# Side-chain mutations in a minibinder against a TlpA family disulfide reductase

A cysteine, the first of a thioredoxin-like pair separated by two prolines, marked the binding site on the target, a TlpA family protein disulfide reductase from Pseudomonadota. All structures and outcomes below were computed, and remain plausible predictions that no experiment has checked.

Target sequence: MRLLSALFVLLALSMTSPVRAQEQPQESYRAINGLTLTVGQPVHDFAGPANLGSFRGKPLVINFYSAYCPPCIREIPKLNALKQLNPDLQVLSVTPDSPSDAAAYAKERHLAWPIAAPGQDYVFETLGVKVFPVFAILDEQGNLVSATYANQLGGEDGDATLAGITRWIESSLSVKIH

Starting minibinder, 72 residues: MLTEEEKKEFEELKEKLKKYFEENGVEIEFYGNNAVYIRDPRSPYNGQFLRLYSEEEMLKFLRELAEYYLEK

Co-folded model of the target and the binder:
Amino acid sequence: MRLLSALFVLLALSMTSPVRAQEQPQESYRAINGLTLTVGQPVHDFAGPANLGSFRGKPLVINFYSAYCPPCIREIPKLNALKQLNPDLQVLSVTPDSPSDAAAYAKERHLAWPIAAPGQDYVFETLGVKVFPVFAILDEQGNLVSATYANQLGGEDGDATLAGITRWIESSLSVKIH
Amino acid sequence: MLTEEEKKEFEELKEKLKKYFEENGVEIEFYGNNAVYIRDPRSPYNGQFLRLYSEEEMLKFLRELAEYYLEK
């Protein structure tokens, strides 16, 4: 029961606060699925030739997905369109799934982004990503610029939209893209 | 590993949540015992797919969902 401190401030305003679009996960949800990613800090890397370190020198847009995730699957056309419209944009999908399941997913669902499958422990524990889909952007040095749940980038159905993803990238990197 | 009591609670919570979501026109879908999808425009869980290591972690989450949806 953690309501008392927020209630004191809200009583002074006579209006309910508008819903905050970019709030971190709610208190109870955070107890299970808190992101360990911190804006301004390096994101811990994984081993392998196609690790995050291999992308240094340019910003990197990451999409975290899991197989069977309905909004992840519905996102694929939007991810593909984003890359097609912005061929120089550096992108990566990251999954807790096995490498073989990731390859099957890309083939069956037609995901055109490159995929890293670094293992469940990296995704779930090192990064704290257990809710999908999630987007993150790293700068040229691998420091986190922004991370957000996909439901913050879209419409009322909770699915990110191409426009929402595009605006979030533009805002995060202070650039214009297509 | 869940105890027999915990397995019973697990199934009861899933059934209560499924009933609540059906009655309120929102979506919950369970994938085995360690993943769940929720679509509810009125909550922060909207459009989110949760994947956990174990039944034990899922039971903890089901208790939190029940507190959020069924007790308030």

The binder's third strand paired with the backbone of target K130 and F132, flanked by binder loops and the second helix. Each candidate was made from the running best, initially the starting design, and compared with it.

## R39->Q

R39, on the binder's second strand, lay near the like charge of target R74. Glutamine left the score about level and was not kept. Q39 hydrogen-bonded to the backbone of target D157, but relieving the repulsion apparently mattered little.

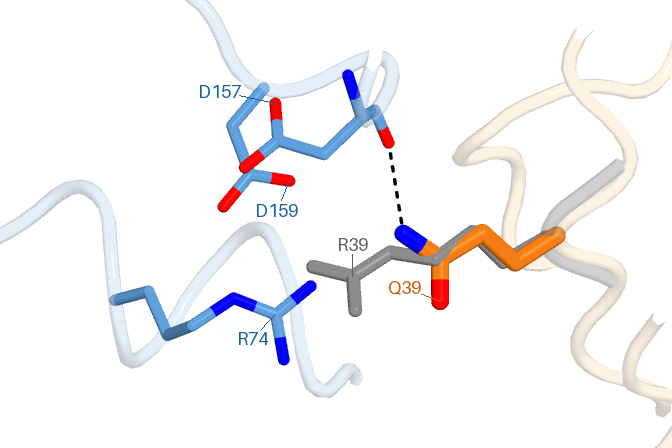
R39->Q, with the old side chain gray, the new one orange, and target R74, D157 and D159 blue. Each close-up shows one of several predicted models, with close polar atoms joined by dashes; a bond that most other predictions lack is treated as absent in the text.

## Q48->R and R51->L

On the third strand, Q48 rested against target V131 and N151, while R51 formed a salt bridge with target D97 and hydrogen bonds with S66 and Q120. The candidate was inferior by the score. R48 added contacts with target Y29 and Y149, and L51 lay against F124 and F132. Losing the polar network of R51 was a likely cost, although neither mutation was tested alone.

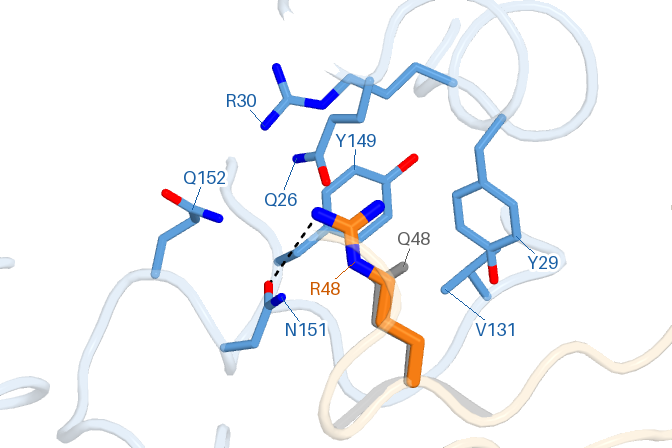
Q48->R among target Y29, V131, Y149 and N151.

## N46->F and E64->D

Loop residue N46 hydrogen-bonded to the backbone of target E156, and E64, on the second helix, touched target S28. By the score, this pair proved inferior. F46 traded that bond for packing against target D157 and G158, and the shorter D64 made no lasting contact. Either loss could have been responsible.

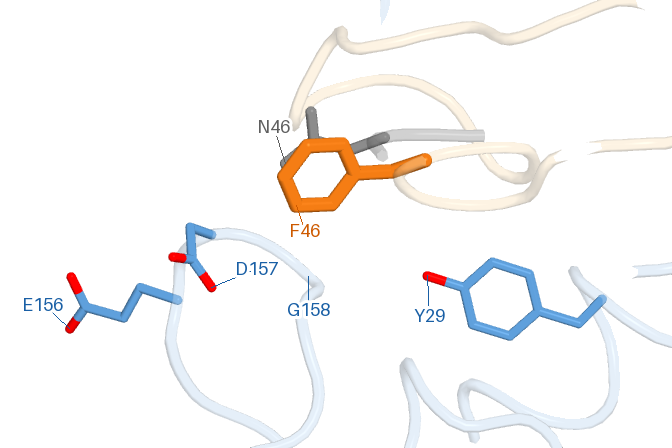
N46->F near target E156, D157 and G158, with the old binder overlaid on the new pose.

## N46->G and F49->Q

This candidate removed the side chain of N46, which reached target E156, and replaced F49, whose ring extended from the third strand among target S66, Y68, C69, P70 and F132. It scored as inferior. The binder shifted, with G46 bonding to the backbone of target G158, and Q49 to target S66 and the Y68 backbone. These hydrogen bonds may have been poor compensation for the ring.

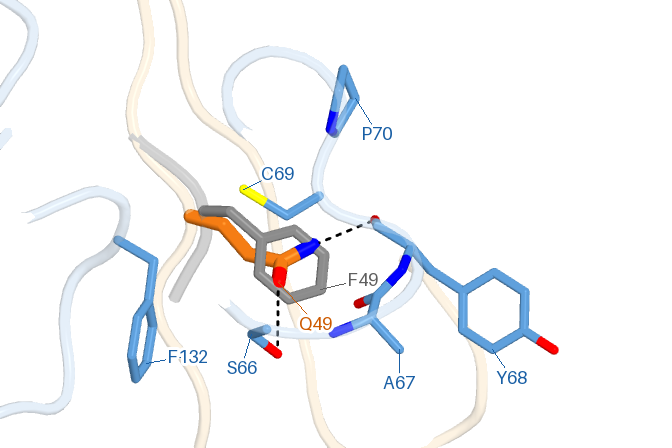
F49->Q among target S66, Y68, C69, P70 and F132.

## E57->T

E57, on the second helix, formed a salt bridge with target K130. The score was essentially unchanged by threonine, and the starting design remained the running best. T57 had no stable partner, suggesting that the bridge contributed little.

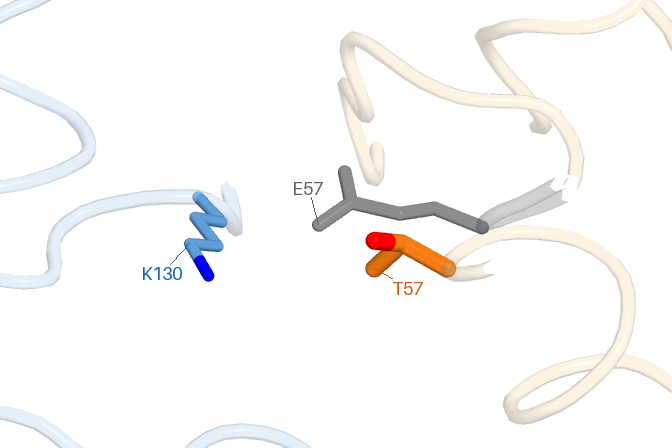
E57->T beside target K130.

## G47->N and Y53->K

G47, on the third strand, only grazed target P71 and G158 and their surroundings. Loop residue Y53 lay against target Q120, F124 and E125 and hydrogen-bonded to D121. The candidate was superior by the score and became the running best. N47 packed against target P71 and hydrogen-bonded to R74, D159 and the G158 backbone, while K53 formed a salt bridge with target D121. Filling a polar gap and complementing an acidic patch may both have helped.

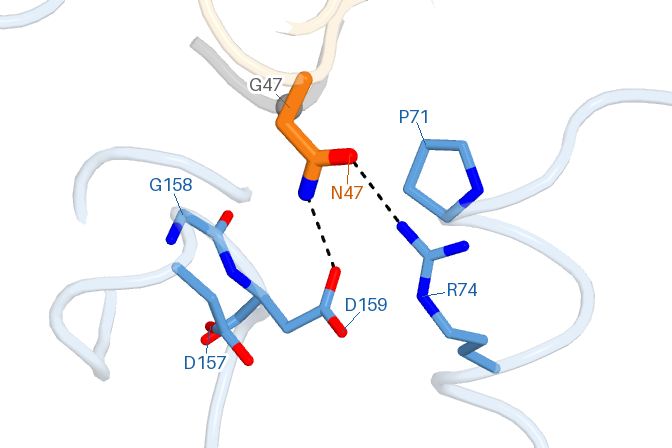
G47->N among target P71, R74, G158 and D159.

## P44->Q

P44, in a binder loop, brushed target S28, Y29, A31 and N151. Glutamine scored about the same and was not retained. It barely reached target N151, apparently offering nothing new.

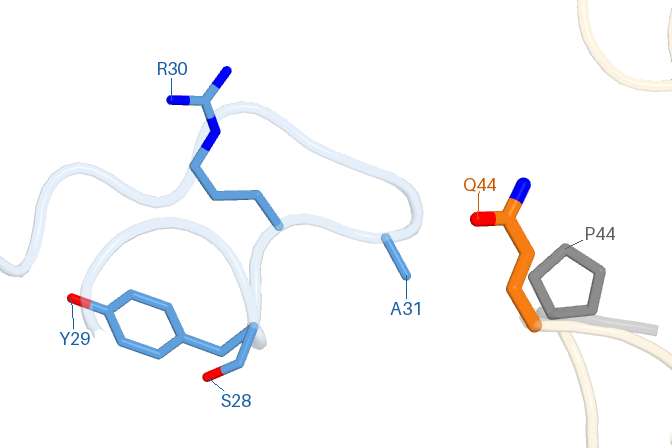
P44->Q near target S28, Y29 and A31.

## L52->R

L52, on the third strand, made only glancing contact with target N33 and K130. The score rated arginine superior, and it was carried forward. R52 lay along target K130 and hydrogen-bonded to its backbone, probably reinforcing the neighbouring strand pairing. Elsewhere, binder P44 settled against target Y29, while binder F61 lost contact with target I32.

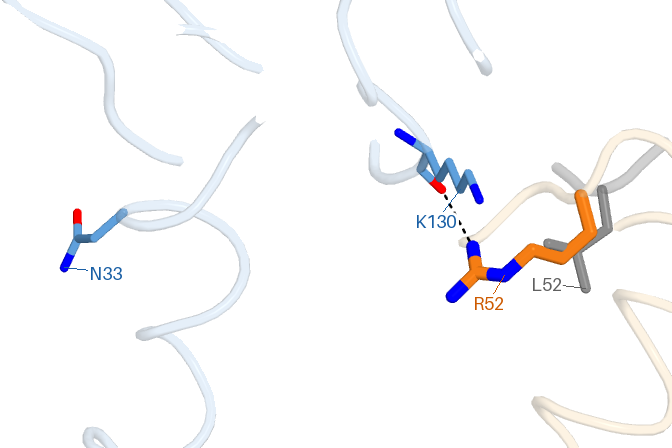
L52->R beside target N33 and K130.

## N47->S

N47 linked target R74, G158 and D159 through hydrogen bonds. Shortening it to serine gave an inferior score. S47 made only a backbone hydrogen bond to target N151, and the binder moved. Serine, like glycine, seemed too short to span this gap, which supported a contribution from N47 to the earlier gain.

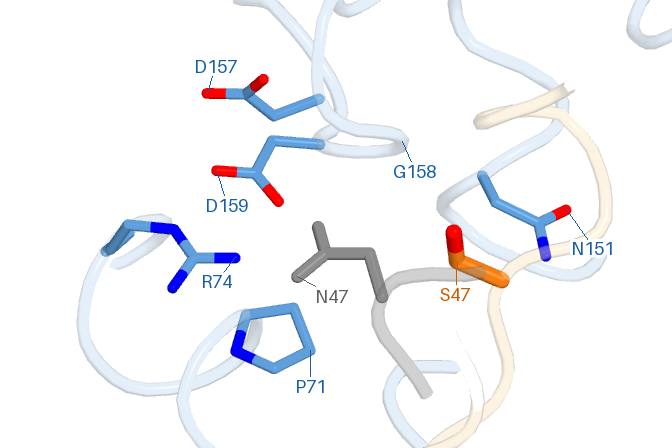
N47->S among target P71, R74, N151, G158 and D159.

## F49->N

The ring of F49, seated beside target C69 and P70, was next replaced on its own. Asparagine was inferior by the score. N49 hydrogen-bonded to target S66 and the Y68 backbone but no longer packed against P70 or F132. As with glutamine, an amide appeared to be a poor substitute for a ring.

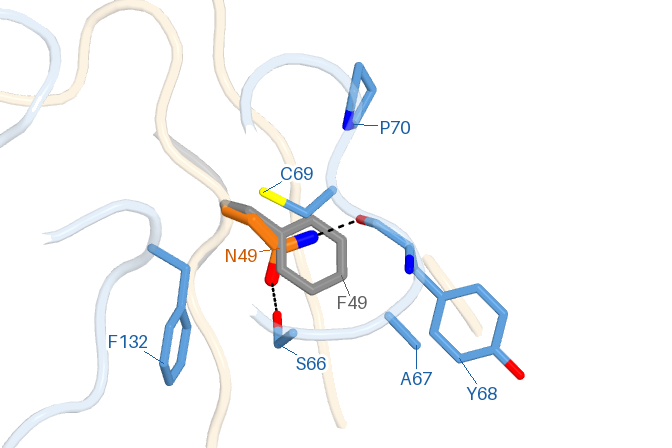
F49->N among target S66, Y68, C69, P70 and F132.

## P44->F

In the running best, P44 touched target Y29 and bonded to it through the binder backbone. Phenylalanine made no appreciable difference to the score, so proline stayed. F44 packed against target Y29 and I32 while its backbone bonded to N151 instead, perhaps an even exchange.

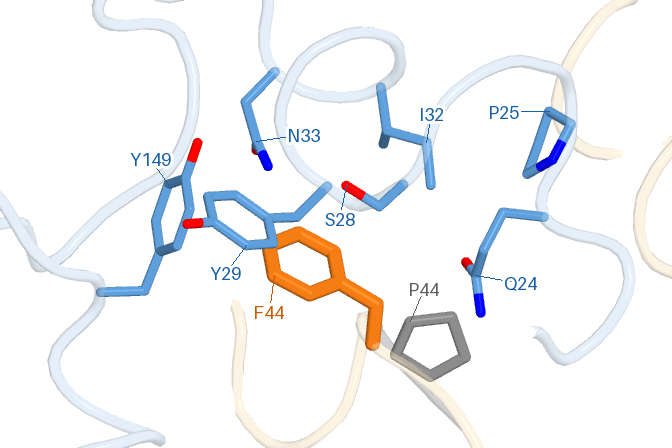
P44->F near target Y29, I32 and N33.

## Q48->I and F49->I

Q48 touched target V131, and F49 occupied the pocket around target C69. With isoleucine at both positions, the candidate was far inferior by the score. I48 still met target V131, but I49 lost S66 and P70, the pose shifted, and binder R52 lost its bond to the target K130 backbone. Adjacent beta-branched side chains may have fitted this surface badly, although their effects could not be separated.

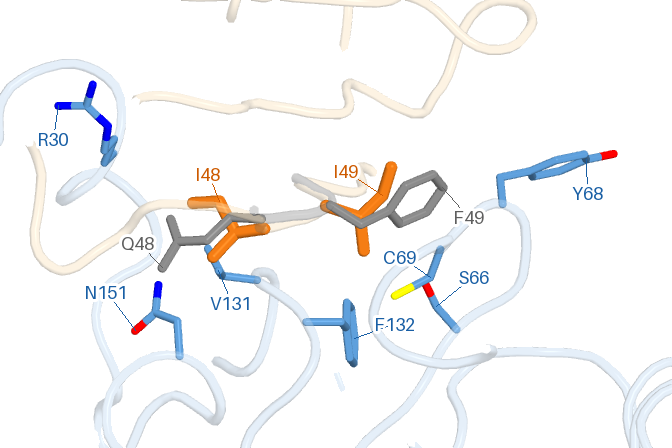
Q48->I and F49->I among target S66, Y68, C69, V131 and F132.

## F49->W and R52->V

These mutations enlarged the ring beside target C69 and removed the arginine that bonded to the target K130 backbone. The score placed the result as inferior. W49 preserved the pocket contacts and added a hydrogen bond to target S66, whereas V52 merely grazed target F124. Losing R52 was the more visible cost, but the bulk of tryptophan could also have contributed.

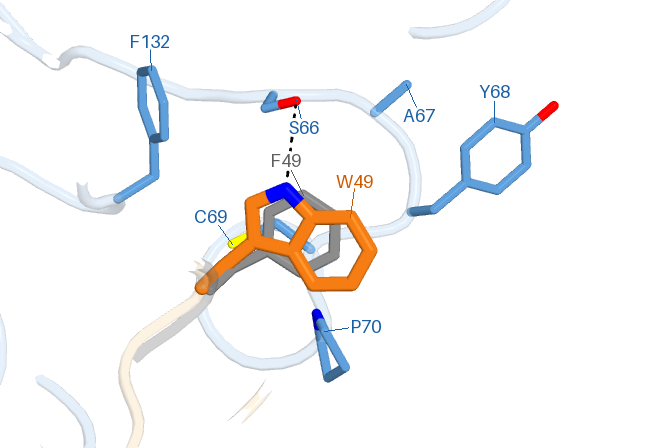
F49->W among target S66, Y68, C69, P70 and F132.

## R52->Q and E57->K

R52 held the backbone of target K130, and E57 by now sat near the like charge of target E125. This candidate was inferior in score. Q52 scarcely reached target K130, and K57 formed no salt bridge with E125. The charge reversal probably offered too little to offset the lost arginine contacts.

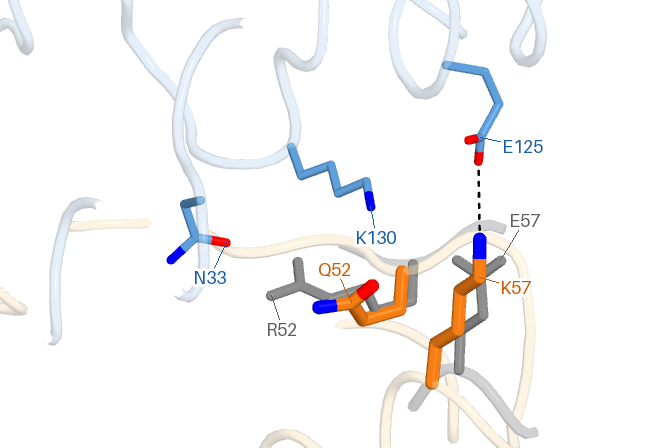
R52->Q and E57->K near target N33, E125 and K130.

## S43->G and F49->H

Loop residue S43 had no persistent contact with the target, whereas F49 filled the pocket between target P70 and F132. The candidate scored on a par with the running best and was not adopted. G43 made no lasting contact, and H49 kept only the packing against target C69 and the backbone bond with F132. The contacts did not explain this tolerance; a compact aromatic ring may have sufficed, or glycine may have offset a loss.

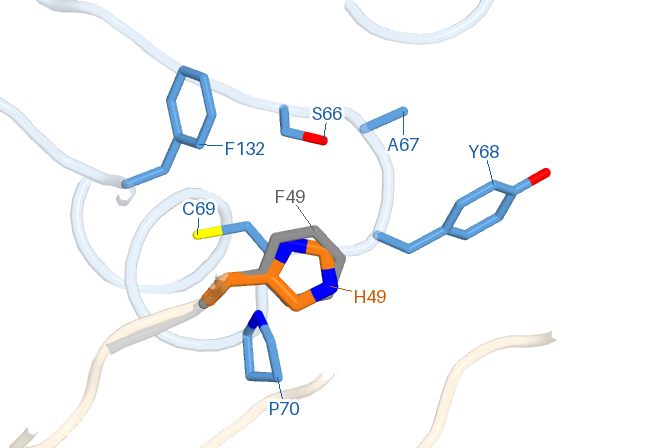
F49->H among target S66, Y68, C69, P70 and F132.

## Y45->F and F61->L

Loop residue Y45 lightly touched target Y29, and F61, on the second helix, no longer had a steady partner. The pair was superior by the score and was kept. F45 packed against target Y29, I32 and N33, and L61 also reached I32. Binder R52 gained a bond to the target I32 backbone, and K53 a salt bridge with target E125. Removing a hydroxyl and trimming a ring may together have let the binder sit closer to this helix.

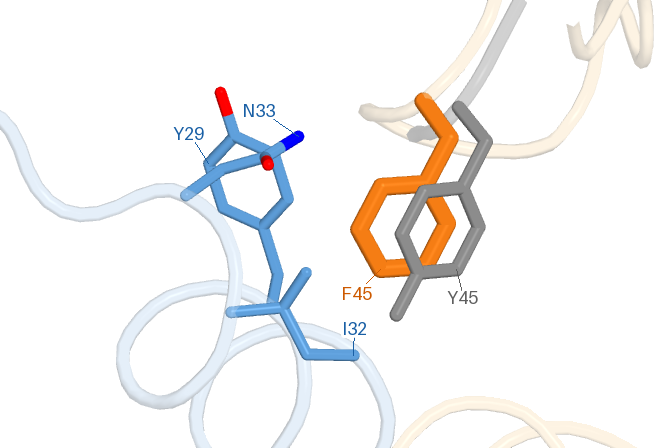
Y45->F beside target Y29, I32 and N33.

## The resulting design and the preferences of the target

The best design overall carried Y45->F, G47->N, L52->R, Y53->K and F61->L. It was far superior to the start by the score, and its interface was predicted with confidence.

Final sequence: MLTEEEKKEFEELKEKLKKYFEENGVEIEFYGNNAVYIRDPRSPFNNQFLRRKSEEEMLKLLRELAEYYLEK

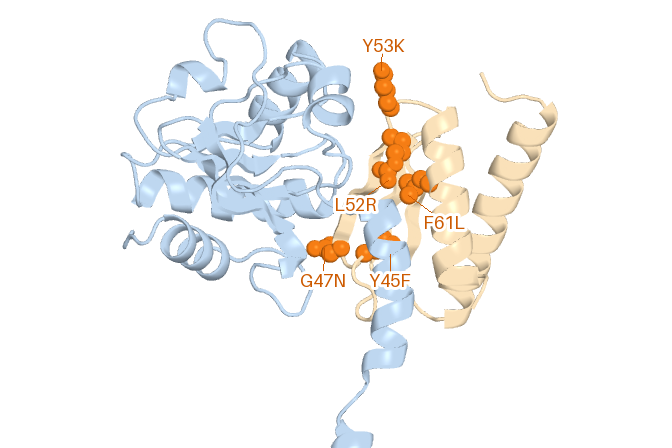
The final complex, with the target pale blue, the binder pale orange and the mutated side chains as orange spheres.

The predictions favored a binder strand paired with the backbone of target K130 and F132, presenting a compact aromatic ring at position 49 beside target C69. Phenylalanine served there, with histidine a possible alternative. On the same strand, they favored asparagine at 47 to reach target R74 and D159, and arginine at 52 to hold the target K130 backbone. Paired mutations gave less direct support for arginine at 51 facing target D97, lysine at 53 facing target D121 and E125, and hydrophobic side chains at 45 and 61 against target I32.

Binder positions 39, 44 and 57 tolerated the single mutations tried. The predictions argued against amides at 49, paired isoleucines at 48 and 49, and shorter side chains at 47 and, less certainly, at 51 and 52.